# Nanobody substitutions against a glycine cleavage system H protein

The target was the glycine cleavage system H protein from Atribacterota, a lipoyl-bearing carrier that shuttles intermediates during glycine breakdown. The modelled binding site combined short stretches of strand with neighbouring loops.

Target sequence: MNIPKDLLYTPEHLWVKEENGAYRCGITDFAQEELGDLVYVELPKPNLTVKKGDKIGDVESIKTVSNLYSPISGVITEVNSLLENKPEVINQSPYEKGWICVIQSTQPEEVGQLLSSDDYNKVIQENK

Starting nanobody (VHH) sequence: EVQLLESGGGEVQPGGSLRLSCAASGFTISEYDLSWYRQAPGKQREWVSVILSDGNTFYAESVKGRFTISRDNAKNTLYLQMSSLRAEDTAVYYCTSIRYLSDSPLDAEGYWGQGTLVTVKP

All structures and binding effects here were model predictions, and experiments might show otherwise. Each candidate was compared with the reference, meaning the best design up to that point. Numbering runs sequentially along each chain rather than following an antibody scheme, and residues belong to the nanobody unless labelled as the target's.

## Val50Tyr

Val50, in CDR2, only grazed target Val75. With tyrosine there, the candidate was predicted to bind far worse, and no reliable pose emerged. The site may have had too little room for a large aromatic ring, so a light contact need not imply space to fill.

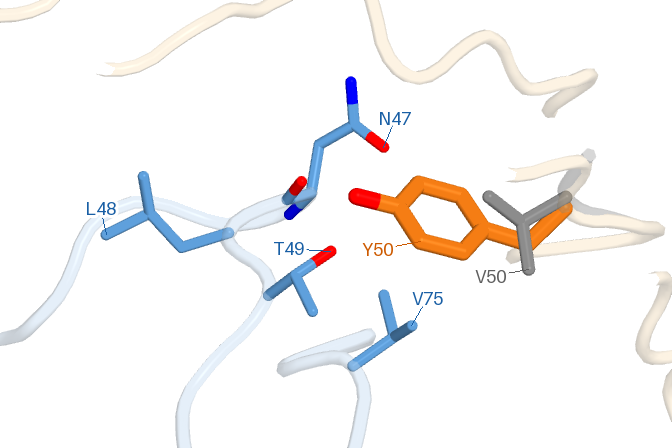
Val50Tyr near target Asn47, Leu48, Thr49 and Val75, with the old side chain gray, the new one orange and target residues blue. The close-ups each come from a single predicted structure, whose polar contacts are dashed; the text counts only contacts that most of the models share.

## Ser97Gln and Ala108Gln

In CDR3, Ser97 brushed target Asn47, while the backbone of Ala108 hydrogen-bonded to target Lys45. Glutamine at both positions was expected to reduce affinity sharply, and the nanobody's placement became uncertain. Longer side chains may have disturbed the loop, although neither substitution could be blamed individually.

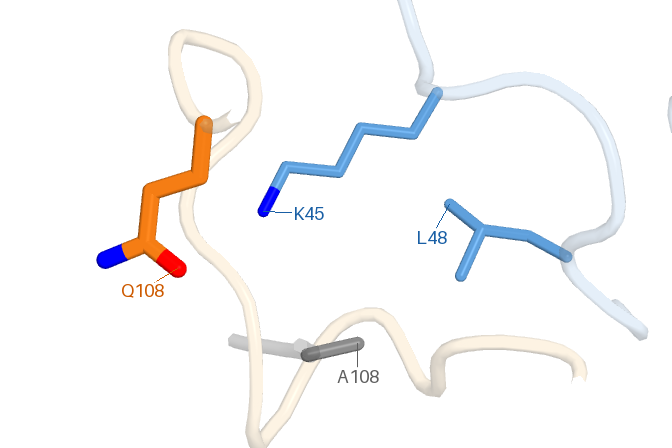
Ala108Gln with target Lys45 and Leu48.

## Asp33Tyr

Asp33, in CDR1, formed a hydrogen bond with target Thr49. Replacing it with tyrosine was predicted to diminish binding greatly, leaving no dependable model of the complex. Tyrosine can also form hydrogen bonds, but its hydroxyl lies much farther from the backbone and probably could not stand in for the short carboxylate.

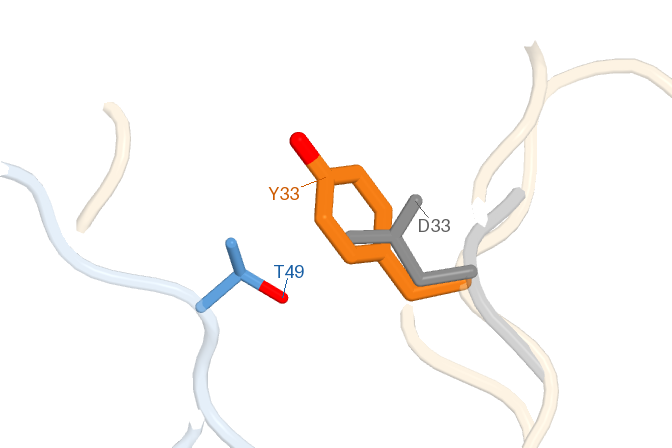
Asp33Tyr beside target Thr49.

## Pro105Gln and Leu106Ile

Farther along CDR3, Pro105 rested against target Val50 and Asp54, and Leu106 lay along target Lys55, Ile56 and Gly57. The candidate carrying glutamine and isoleucine, respectively, was predicted to bind much worse and could not be placed with confidence. Removing proline's constraint or adding a branch close to the backbone might have reshaped this segment.

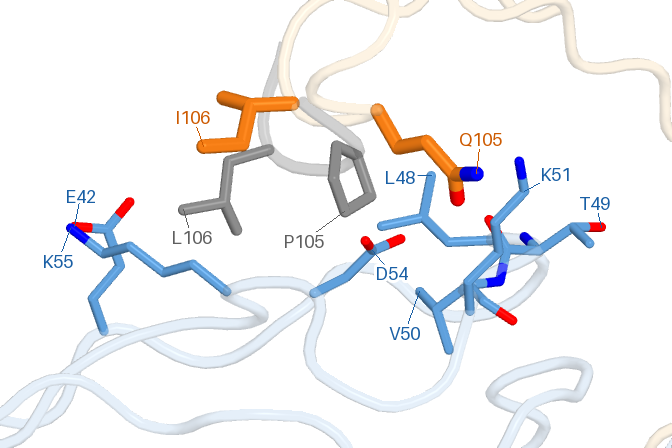
Pro105Gln and Leu106Ile near target Val50, Asp54 and Lys55.

## Ser35Tyr and Thr96Ile

Ser35 in CDR1 and Thr96 in CDR3 both hydrogen-bonded to target Asn47. Changing them to tyrosine and isoleucine was expected to reduce affinity substantially, and the bound arrangement was left unresolved. Together the substitutions added bulk and removed two small hydroxyl-bearing side chains, which plausibly made the surroundings less suitable for the target's amide.

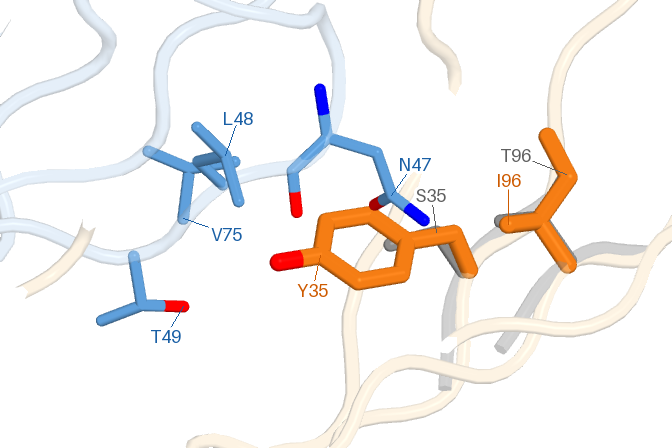
Ser35Tyr and Thr96Ile with target Asn47, Leu48, Thr49 and Val75.

## Phe58Pro

The ring of Phe58, in CDR2, leaned on target Thr106. Proline was predicted to diminish binding severely and gave no trustworthy pose, so the starting design remained the reference. Lost packing was one possible cause; proline also lacks a backbone NH and could have distorted the local strand.

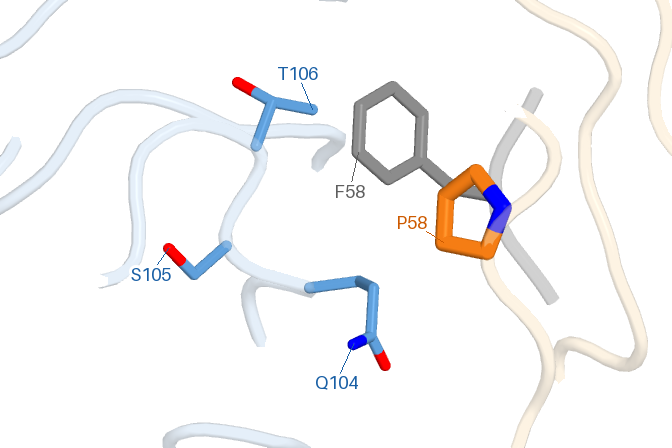
Phe58Pro near target Gln104, Ser105 and Thr106.

## Ile98Asn

Ile98, in CDR3, packed against target Asn47 and Leu48. Asparagine was predicted to boost binding, and this candidate became the reference.

Asn98 kept the contact with target Leu48 and added a hydrogen bond to the backbone of target Asn47. Elsewhere, Tyr100 gained packing against target Thr49, while Leu106 lost touch with target Gly57. An amide of roughly isoleucine's size probably suited this spot because it could satisfy an exposed backbone group, as a hydrocarbon side chain cannot.

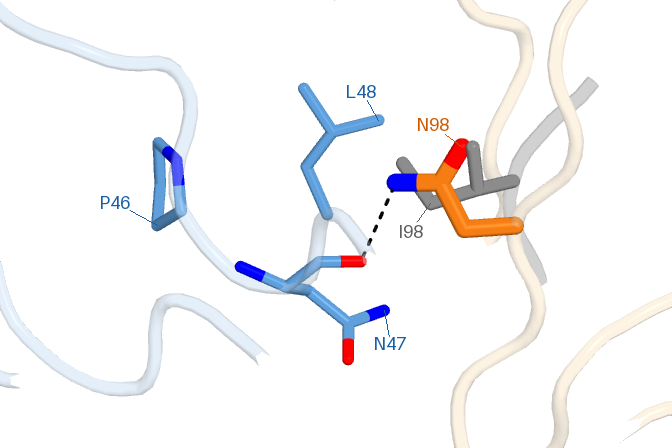
Ile98Asn beside target Pro46, Asn47 and Leu48.

## Leu52Tyr

Leu52, in CDR2, made only marginal contact with target Thr49. The tyrosine candidate was predicted to bind far worse, with no well-defined position on the target. Its longer, rigid side chain may have crowded the interface.

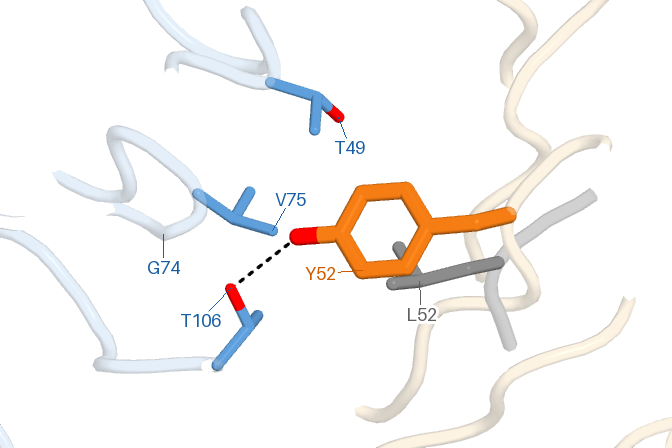
Leu52Tyr with target Thr49, Gly74, Val75 and Thr106.

## Phe58Ser and Tyr100Leu

Phe58 contacted target Thr106. Tyr100, in CDR3, lay against target Leu48 and Thr49 and hydrogen-bonded to target Asp54 and the backbone of target Thr49. Substituting serine and leucine, respectively, was expected to reduce affinity greatly, and no convincing complex resulted. Removing two aromatic side chains may have cost too much contact, but their separate effects remained unknown.

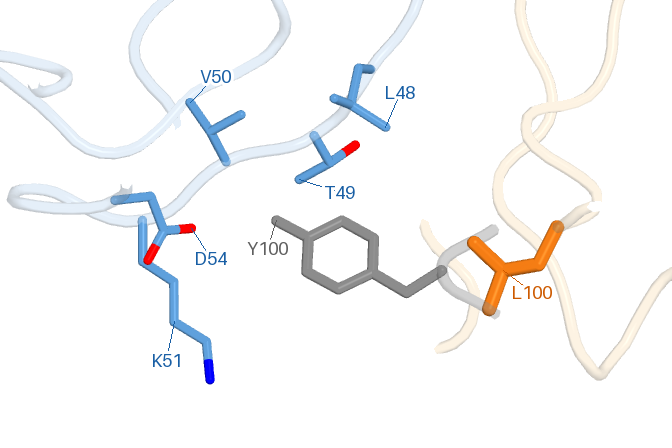
Tyr100Leu near target Leu48, Thr49 and Asp54.

## Phe58Tyr

This substitution added a hydroxyl to the ring that rested on target Thr106. The candidate was predicted to bind worse, so phenylalanine stayed.

Tyr58 preserved the packing and gained a hydrogen bond to the backbone of target Thr106, but framework residue Tyr37 lost its bond to target Asn47. That distant loss may have outweighed the local gain, which shows why the whole interface needs inspecting after even a small change.

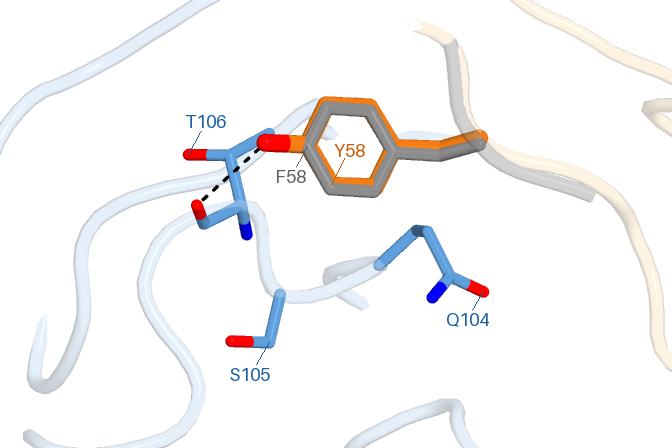
Phe58Tyr beside target Gln104, Ser105 and Thr106.

## Leu52Ser and Tyr59Leu

Both CDR2 residues made glancing contacts, Leu52 with target Thr49 and Tyr59 with target Gln104. Exchanging them for serine and leucine was predicted to diminish binding markedly, and the pose became unreliable. Such faint contacts did not explain the result, though either residue might have supported the shape of CDR2.

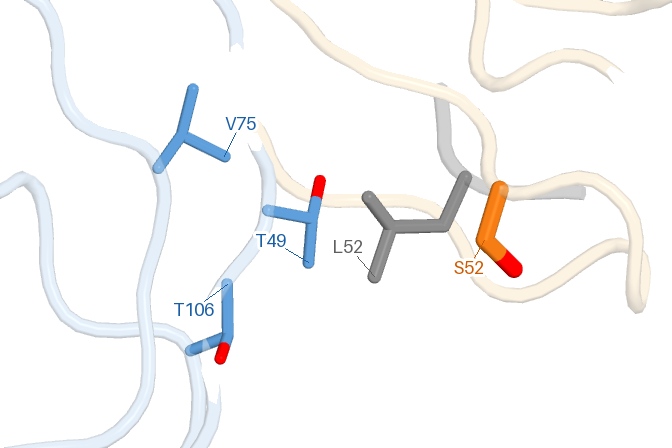
Leu52Ser with target Thr49, Val75 and Thr106.

## Ser97Leu and Pro105Ala

Ser97 scarcely reached target Asn47, whereas Pro105 sat against target Leu48, Val50 and Asp54. Leucine at 97 with alanine at 105 was expected to enhance affinity, and both entered the reference alongside Asn98.

The pose shifted. The backbone of Leu97 hydrogen-bonded to target Asn47, and Ala105 had no lasting target contact. Arg99 gained a backbone-to-backbone bond with target Asn47 and packing against target Leu48. Asn98 traded its contacts with those two residues for a hydrogen bond to target Thr49, while Tyr100 lost its bond to that threonine's backbone. The benefit probably came from realigning CDR3 along the target strand, although it could not be assigned to either substitution.

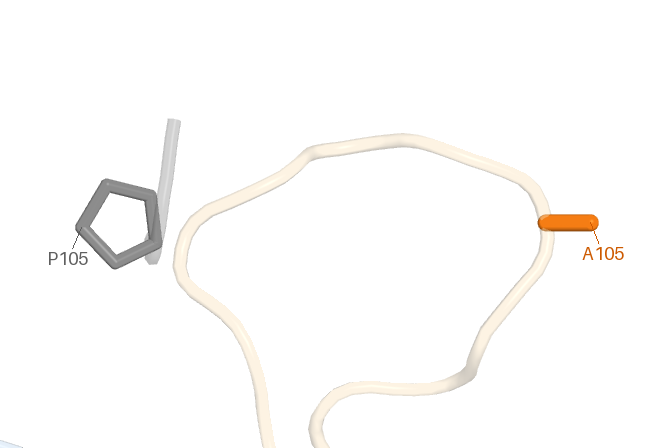
Pro105Ala, with no target residue near enough to be drawn.

## Tyr100Arg and Ala105Pro

Tyr100 now packed only against target Thr49, and Ala105 had no consistent partner on the target. With arginine at 100 and proline restored at 105, the candidate was predicted to bind far better and became the reference.

Arg100 merely skimmed target Leu48 and Thr49, and Pro105 made no persistent contact, so direct contacts did not account for the gain. Proline may have stiffened the loop, or arginine's positive charge may have complemented a target that is acidic overall. Neither substitution was examined alone.

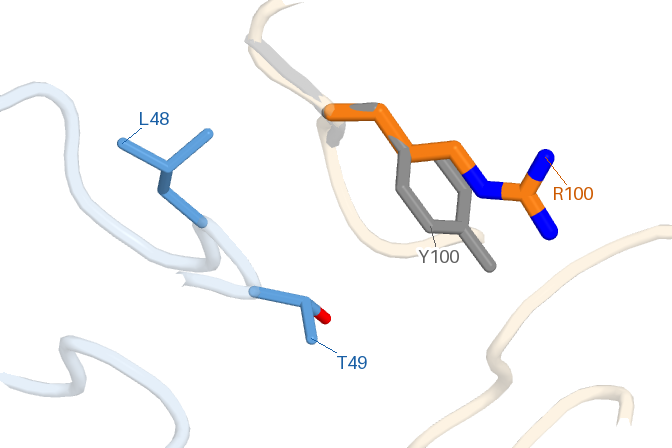
Tyr100Arg near target Leu48 and Thr49.

## Phe58Ile and Arg99Lys

Phe58 still rested on target Thr106. Arg99 packed against target Lys45 and Leu48, hydrogen-bonded to the backbone of target Pro46, and paired backbone to backbone with target Asn47 and Thr49. Isoleucine at 58 with lysine at 99 was predicted to diminish binding, and neither was kept.

The packing and backbone pairing survived, but the bond to target Pro46 disappeared. Lysine perhaps lacked the reach and geometry of arginine's guanidinium group, though losing the ring at 58 could also have contributed.

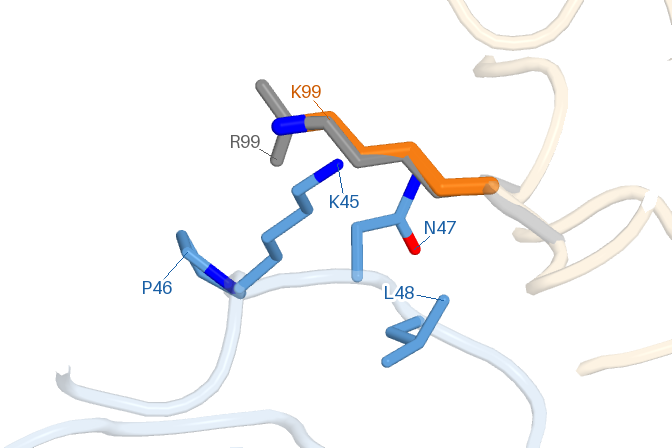
Arg99Lys with target Lys45, Pro46, Asn47 and Leu48.

## Leu97Ser and Gly110Gln

Leu97 bonded through its backbone to target Asn47, while Gly110, late in CDR3, had no regular target contact. Serine at 97 with glutamine at 110 was expected to reduce affinity sharply, leaving the reference unchanged.

In a shifted pose, Gln110 hydrogen-bonded to the backbone of target Pro46, Ser35 bonded to target Asn47, and Arg100 formed a salt bridge with target Asp54. However, Ser97 only brushed target Asn47, and Arg99 lost its bonds to target Pro46 and Asn47 and its packing against target Leu48. The new polar contacts apparently could not compensate for unseating Arg99.

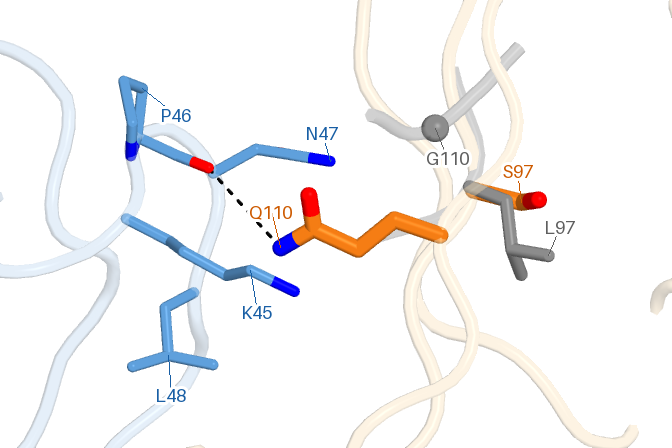
Gly110Gln and Leu97Ser near target Lys45, Pro46, Asn47 and Leu48.

## Asp33Leu

Asp33 both hydrogen-bonded to and packed against target Thr49. The leucine candidate was predicted to bind far worse and lacked a credible pose. Leucine resembles aspartate in shape, but its side chain cannot form hydrogen bonds. Together with the tyrosine result, this suggested a need for a short polar group.

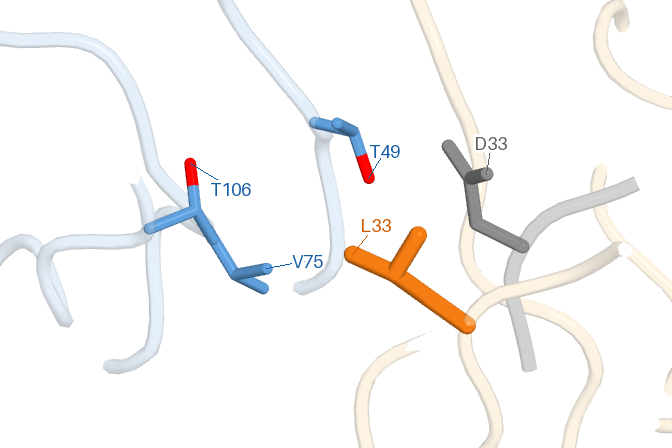
Asp33Leu with target Thr49, Val75 and Thr106.

## Leu101Tyr

Leu101, in CDR3, nestled against target Leu48 and Asp54. Tyrosine was expected to reduce affinity and was not retained. It contacted target Lys55 instead, suggesting that the larger ring fitted leucine's place poorly and gave up useful hydrophobic contact with target Leu48.

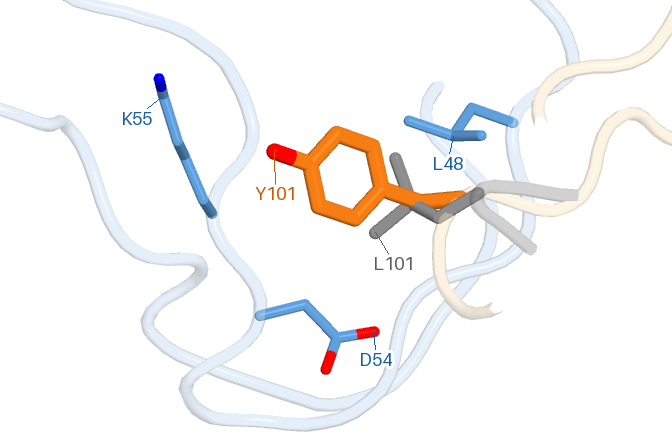
Leu101Tyr beside target Leu48, Asp54 and Lys55.

## The design with Ser97Leu, Ile98Asn and Tyr100Arg

The best design overall was the reference established by Tyr100Arg and Ala105Pro. Because position 105 had returned to proline, it differed from the starting nanobody only by Ser97Leu, Ile98Asn and Tyr100Arg. It was predicted to bind far better than the start, with a confidently modelled interface.

Final sequence: EVQLLESGGGEVQPGGSLRLSCAASGFTISEYDLSWYRQAPGKQREWVSVILSDGNTFYAESVKGRFTISRDNAKNTLYLQMSSLRAEDTAVYYCTLNRRLSDSPLDAEGYWGQGTLVTVKP

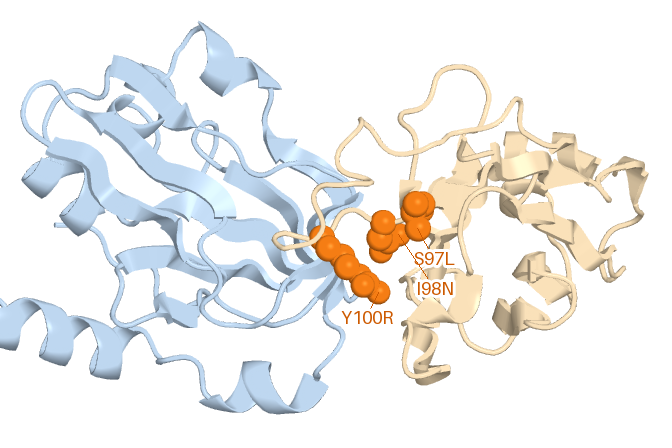
The whole final complex, with the target pale blue, the nanobody pale orange and side chains that differ from the start as orange spheres.

## What this target wants from a binder

The predictions favored a CDR3 aligned with target Asn47 through Thr49. Arg99 paired with that strand's backbone and also reached target Pro46. Tyr37, Thr96 and the backbone of Leu97 hydrogen-bonded to target Asn47, while the short polar residues Asp33 and Asn98 engaged target Thr49. Leu97, Arg100 and Pro105 belonged to the preferred loop, although each was assessed only in paired substitutions.

Around this polar centre, the models favored moderately sized aliphatic side chains: Val50 against target Val75, Leu52 against target Thr106, and Leu101 against target Leu48 and Asp54. The plain aromatic ring of Phe58 also covered target Thr106. Framework residues Trp47, on target Thr77 and Gln104, and Glu61, on target Asn20, completed the interface but were never varied.

The predictions argued against tyrosine at 50, 52 or 101, bulky or nonpolar replacements for Asp33, and proline or tyrosine at 58. They also disfavored new hydrogen bonds or salt bridges gained at the expense of the established contacts around target Asn47.